Side-chain swaps in a minibinder against small nuclear ribonucleoprotein F

A phenylalanine, the only one in small nuclear ribonucleoprotein F, sits on a helix at the site this 91-residue helical minibinder is modelled to cover. All the structures and binding outcomes described here come from computation, and none has been measured.

The target sequence: MSLPLNPKPFLNGLTGKPVMVKLKWGMEYKGYLVSVDGYMNMQLANTEEYIDGALSGHLGEVLIRCNNVLYIRGVEEEEEDGEMRE

The starting binder: SLEAEAAEKIFEAYINMLIAKNIVEDMLASGGSPEDDFDIRGVEEVLDEYERILREVRRQMGDMFAENIDEVLSFIEYIRELLEEARRQRQ

That phenylalanine is target F10, and F11, Y14 and I15 of the binder's first helix gather around it. Further along the same helix, N16, I19 and I23 meet the target's sheet around M40 and L70 to I72. The binder's second helix reaches the loop carrying target K24 and W25, and its third lies by the target's N-terminal tail. Every swap is in the binder, and each mutant is compared with the baseline, the best design up to that point.

N16V, in the first helix, scores far below the baseline. The asparagine lies against target Y71 and hydrogen-bonds to the backbone of I72, whereas the valine mutant cannot be placed on the target with confidence. A valine side chain has no polar group to offer the strand, so losing that bond is a likely cause.

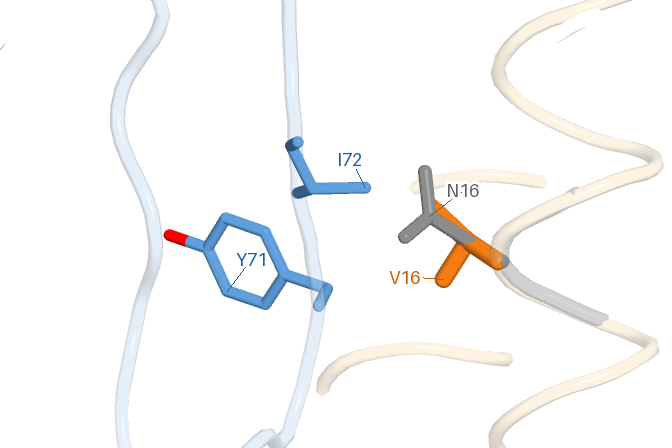
N16V laid onto the earlier design's pose, with the old side chain in gray, the new one in orange, and target Y71 and I72 in blue. Dashes in these pictures mark polar contacts in a single prediction; the text counts only contacts that most of the models share.

One position earlier, I15W is disfavored by the calculation. Isoleucine nestles against P7 and F10 on the target's helix, and with tryptophan the binding mode becomes uncertain. Both side chains are hydrophobic, which suggests that the trouble is the size or shape of the indole.

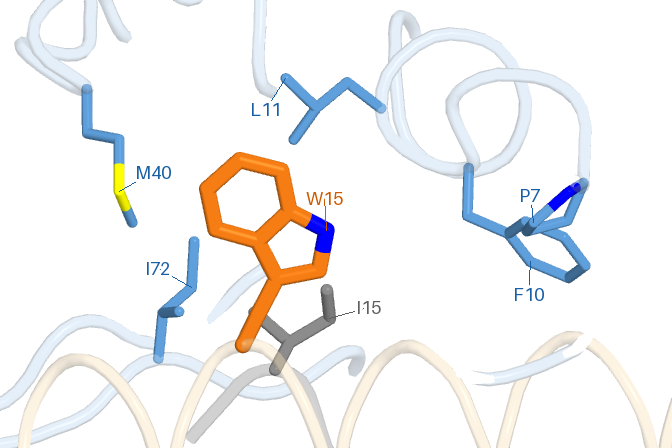
I15W with target P7, F10, L11, M40 and I72.

The predicted effect of I15R is strongly negative, and again no reliable complex emerges. Arginine would bring a charge to the nonpolar rings of target P7 and F10, which can do little to replace the water it sheds. Together with the tryptophan result, this points to a preference for a compact hydrophobe.

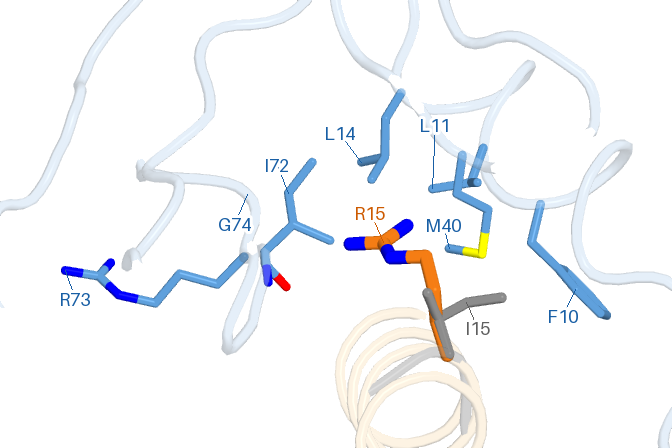
I15R superposed on the earlier design's pose, near target F10, L11, M40 and I72.

N16S ranks far worse than the baseline, leaving no trustworthy arrangement to inspect. Serine can form hydrogen bonds, but it is shorter than asparagine and probably cannot reach the backbone of target I72 while also covering Y71. Polarity alone does not seem to be enough here.

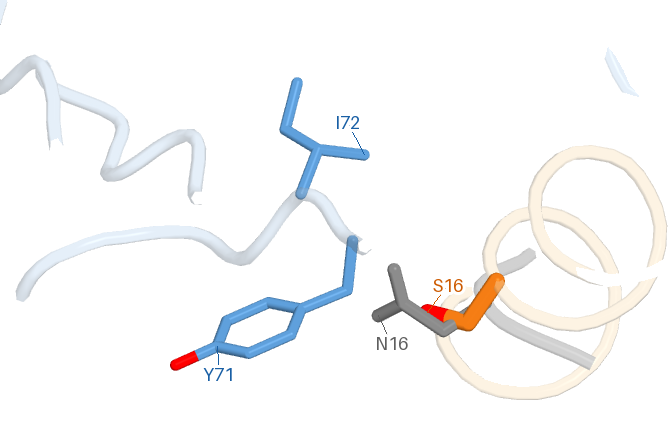
N16S beside target Y71 and I72.

I23R, further down the first helix, underperforms in silico. The isoleucine rests on target K24 and L70, while the mutant has no well-defined placement. Arginine may both spoil the nonpolar fit against the leucine and put a positive charge next to the lysine.

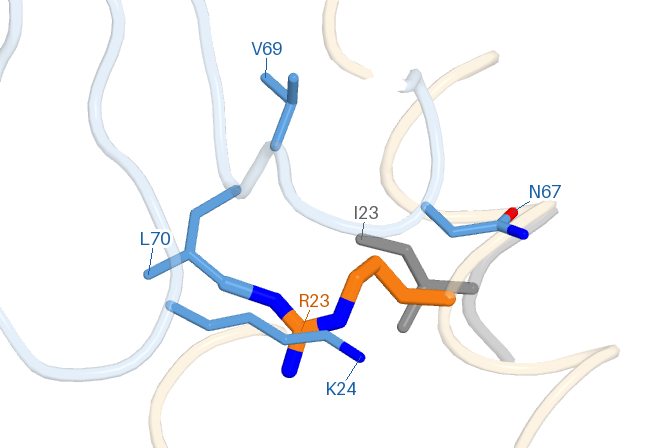
I23R with target K24, N67, V69 and L70.

In the second helix, D39Q scores far above the starting design and becomes the new baseline. Aspartate touches only target K24, and glutamine keeps that contact while extending to W25. One might expect an acid to be the better neighbor for a lysine, but the modelled aspartate makes no salt bridge with it. The extra methylene plausibly lets the side chain lie more comfortably along this loop, though the swap changes length and charge together.

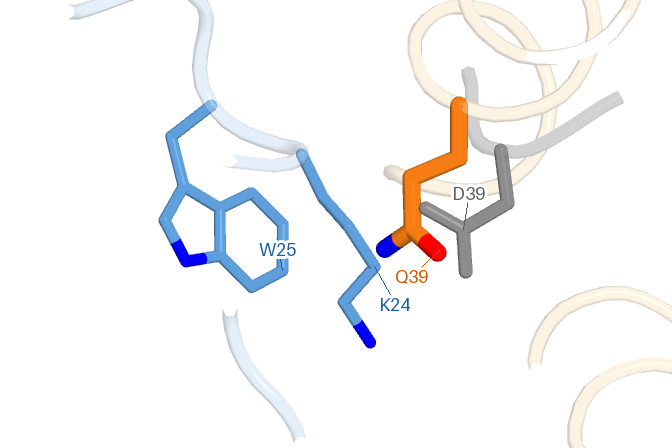
D39Q next to target K24 and W25.

The calculation strongly disfavors V72A, in the third helix. Although the valine touches target L3 in the starting design, it has no persistent target contact in the current baseline, and neither does alanine. Binder F75 picks up a contact with target M1, but the contacts do not explain the drop. Perhaps the valine supports the binder's own fold.

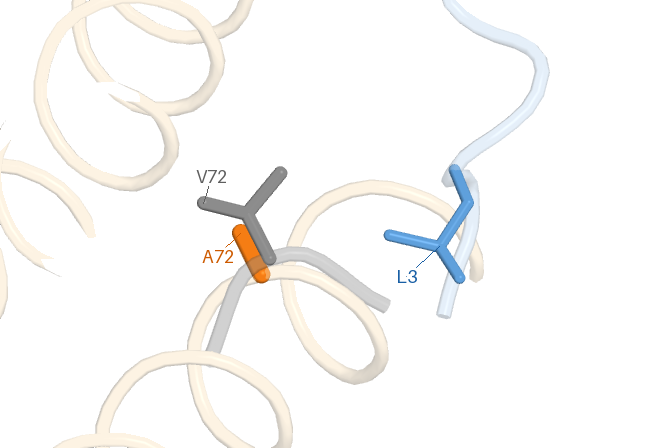
V72A shown with target L3.

I19R, back in the first helix, ranks far worse. Isoleucine sits among target M40, V69 and L70, a thoroughly nonpolar group, and the arginine mutant finds no convincing position on the target. The likely cost is burying a charge where there is no counter-charge to meet it.

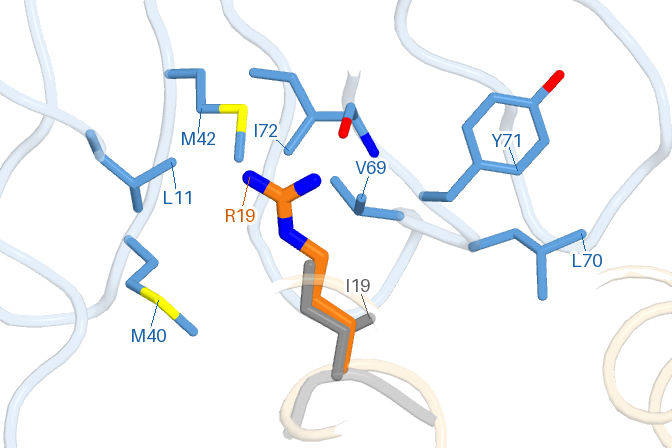
I19R overlaid on the earlier design's pose, among target M40, M42, V69, L70 and I72.

F11L outperforms the baseline in silico and is carried forward with D39Q. In the baseline, this phenylalanine contacts target L3, P4 and F10, and leucine keeps L3 and F10 while trading P4 for L5. Elsewhere, binder Y14 gains target L5, binder F65 gains target L3, and binder N68 forms a hydrogen bond to the L3 backbone, although binder E35 loses target W25. The smaller side chain may let the target's tail settle more closely against the binder.

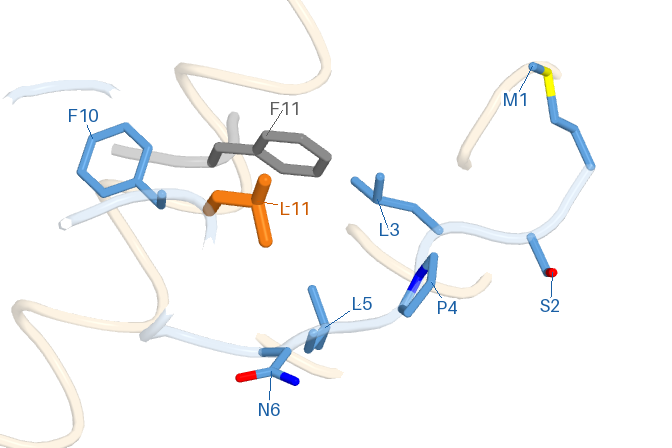
F11L with target M1 through N6 and F10.

On this new baseline, I23R has a strongly negative predicted effect. Isoleucine still lies against target K24 and L70, and arginine again leaves the complex poorly defined. The swaps at positions 11 and 39 apparently do nothing to make a long cation acceptable beside the target's lysine.

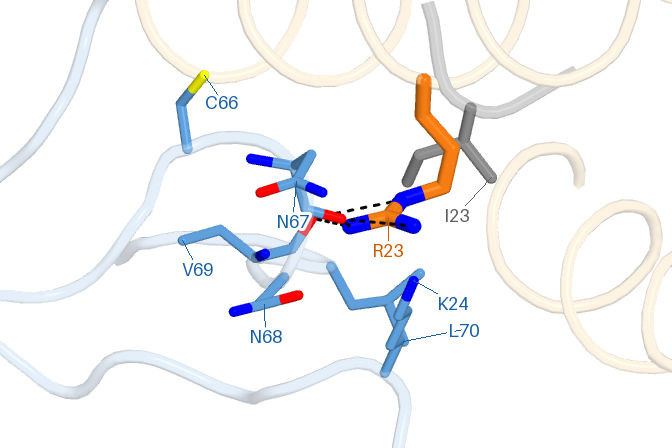
I23R with target K24 and C66 through L70.

I19F is favored by the calculation and joins the baseline. Isoleucine contacts target M40, V69 and L70. The ring keeps M40 and V69, gives up L70, and reaches M42, C66 and I72, so it seems to fill a hydrophobic hollow that isoleucine only partly occupies. Flexible methionines are good partners for an aromatic face. Binder L18 also gains target M40, and binder D26 hydrogen-bonds to target N67, while binder E12 loses target R73 and binder Q39 loses target W25.

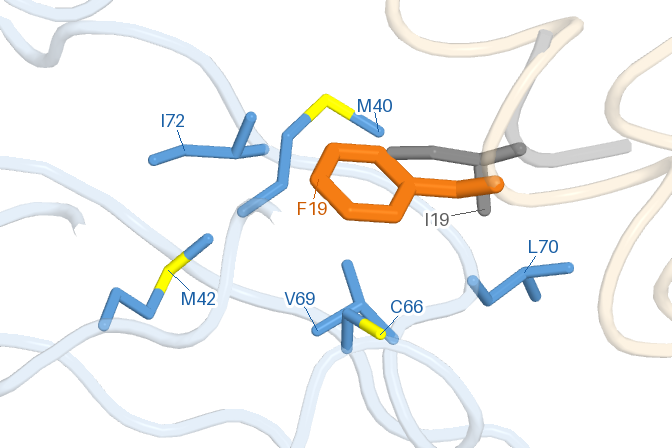
I19F among target M40, M42, C66, V69, L70 and I72.

With I23W, the design scores far below the baseline. Tryptophan meets the same target residues as isoleucine, K24 and L70, so the contacts alone do not account for the result. The indole adds considerable volume without finding another partner, and it may simply fit this spot badly.

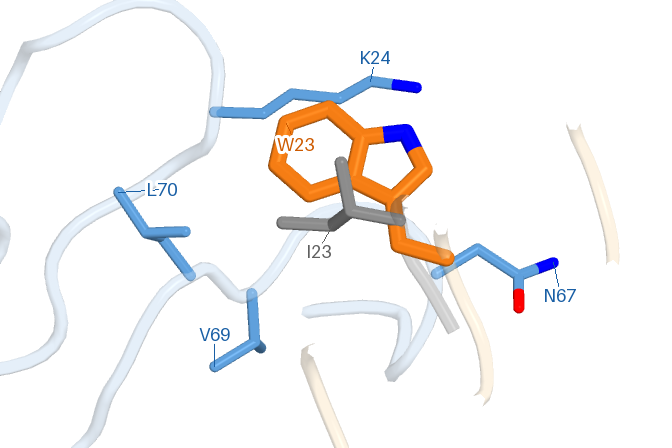
I23W beside target K24, N67, V69 and L70.

A20N ranks about level with the baseline and is not kept. This first-helix alanine only grazes target L70, whereas asparagine hydrogen-bonds to its backbone. A new bond need not be a net gain, since both partners must give up water to form it, and here the two effects may roughly cancel.

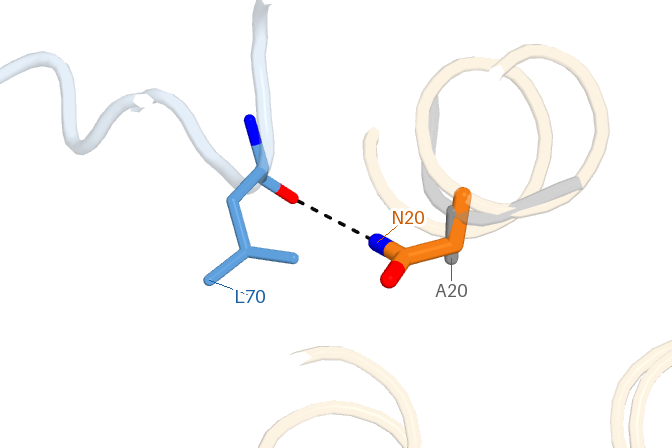
A20N next to target L70.

The predicted effect of G42L, in the second helix, is neutral, so glycine stays. Leucine turns a glancing approach to target L70 into real packing. Target R73 also gains a salt bridge with binder E12 and a hydrogen bond with binder Y50. The interface looks richer, and the contacts offer no clear reason why the ranking does not follow.

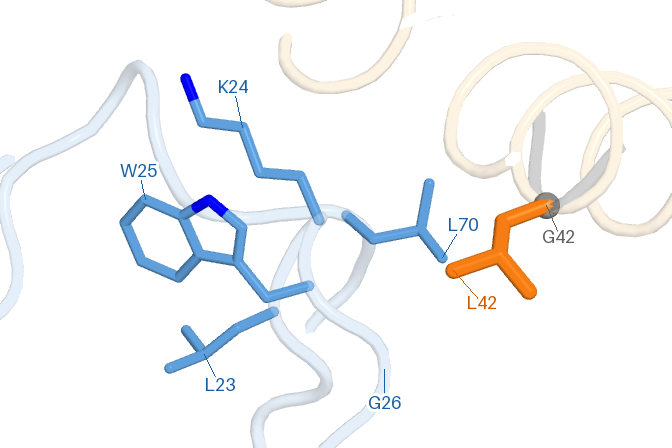
G42L with target L23, K24, W25, G26 and L70.

E71K reverses a charge in the third helix and scores about the same, leaving the baseline unchanged. Glutamate and lysine both lean on target L5. That contact presumably uses the methylene groups they have in common, with the charged tip mattering little.

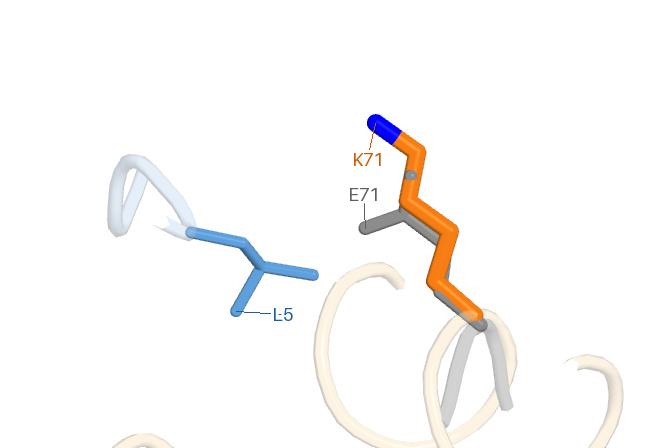
E71K beside target L5.

I23Y underperforms in silico by a wide margin. Tyrosine retains the contacts with target K24 and L70 and adds a hydrogen bond to the K24 backbone, but binder Q39 loses its own contact with that lysine. Arginine, tryptophan and tyrosine differ greatly in chemistry, yet all are larger than isoleucine and lack its β-branch, so size and shape are the simplest common explanation.

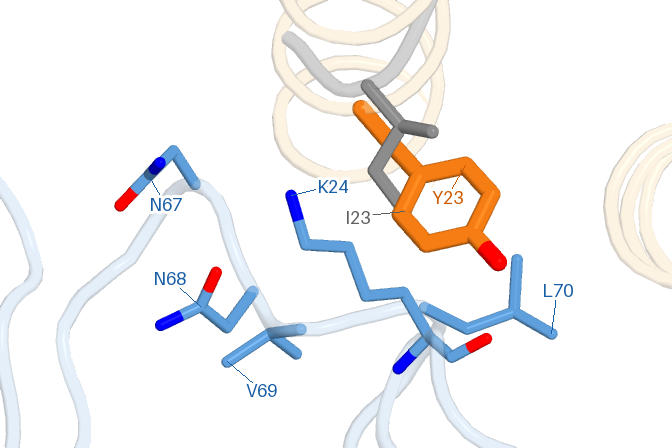
I23Y with target K24 and N67 through L70.

The calculation is essentially indifferent to N68D, and asparagine is retained. In this third-helix position, both residues sit against target L3 and hydrogen-bond to its backbone. They are nearly the same shape, and either can accept a bond through a side-chain oxygen, which may be all that is needed.

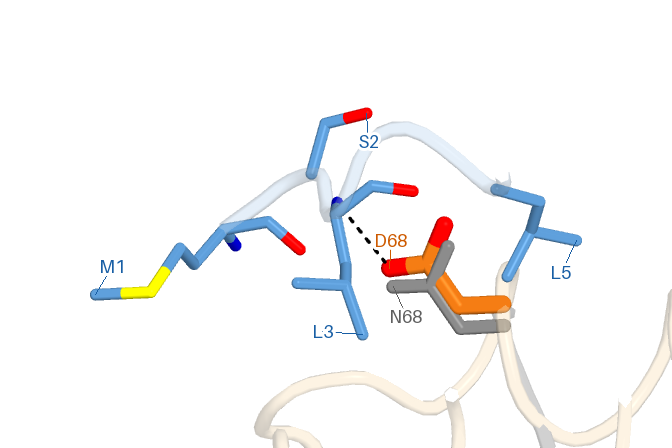
N68D near target M1, S2, L3 and L5.

L11Q ranks alongside the baseline and is not adopted. Leucine contacts target L3, L5 and F10, while glutamine keeps L3 and F10, drops L5, and hydrogen-bonds to the backbone of P4. The polar bond may make up for the lost packing. Since leucine ranks better than phenylalanine and glutamine matches leucine, moderate size seems more important here than hydrophobicity.

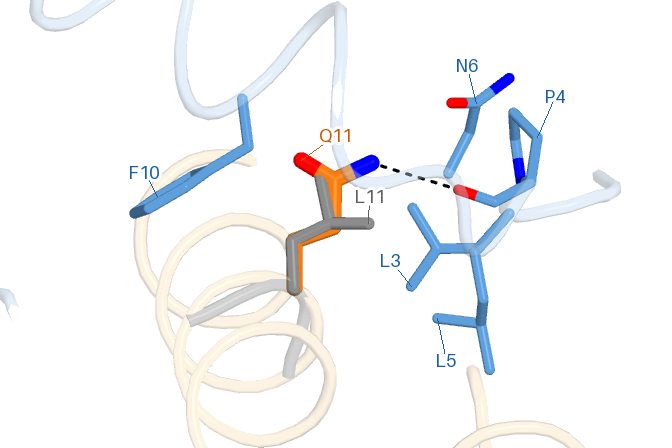
L11Q with target L3, P4, L5, N6 and F10.

Q39E has little predicted effect, so glutamine remains. Both side chains lie against target K24. Restoring the negative charge costs nothing evident in this background, which suggests that the earlier gain from D39Q owes more to length than to neutrality.

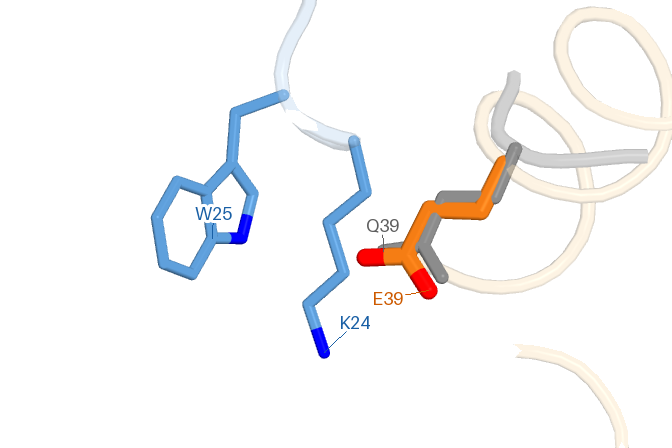
Q39E beside target K24 and W25.

The best design overall is F11L/I19F/D39Q, which ranks far better than the start and has a confidently predicted interface.

Its sequence: SLEAEAAEKILEAYINMLFAKNIVEDMLASGGSPEDDFQIRGVEEVLDEYERILREVRRQMGDMFAENIDEVLSFIEYIRELLEEARRQRQ

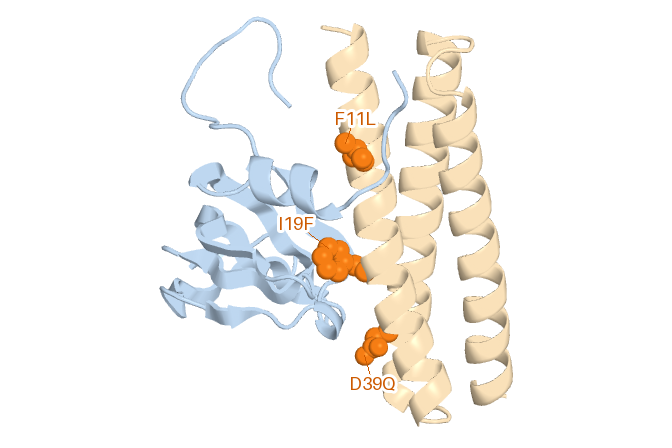
The whole final complex, with the target in pale blue, the binder in pale orange, and the side chains that differ from the start as orange spheres.

The predictions favor a binder whose first helix lays well-sized hydrophobes across the target's helix and sheet. Position 19 does best with phenylalanine, reaching among target M40, M42, C66, V69 and I72. Isoleucine is preferred at position 15, against target P7, F10 and L11, and at position 23, against target K24 and L70. Among these nonpolar contacts, position 16 calls for asparagine, with its hydrogen bond to the backbone of target I72.

Toward the edges, the calculation prefers a medium-sized side chain, leucine or glutamine, at position 11 by the target's tail, and glutamine or glutamate at position 39 by target K24. It accepts asparagine or aspartate at 68 and either charge at 71, and gives no extra reward for the contacts added at 20 and 42. The changes it argues against are arginine at 15, 19 or 23, bulky aromatics at 15 or 23, valine or serine at 16, and trimming binder V72 to alanine, even though that valine has no lasting contact with the target.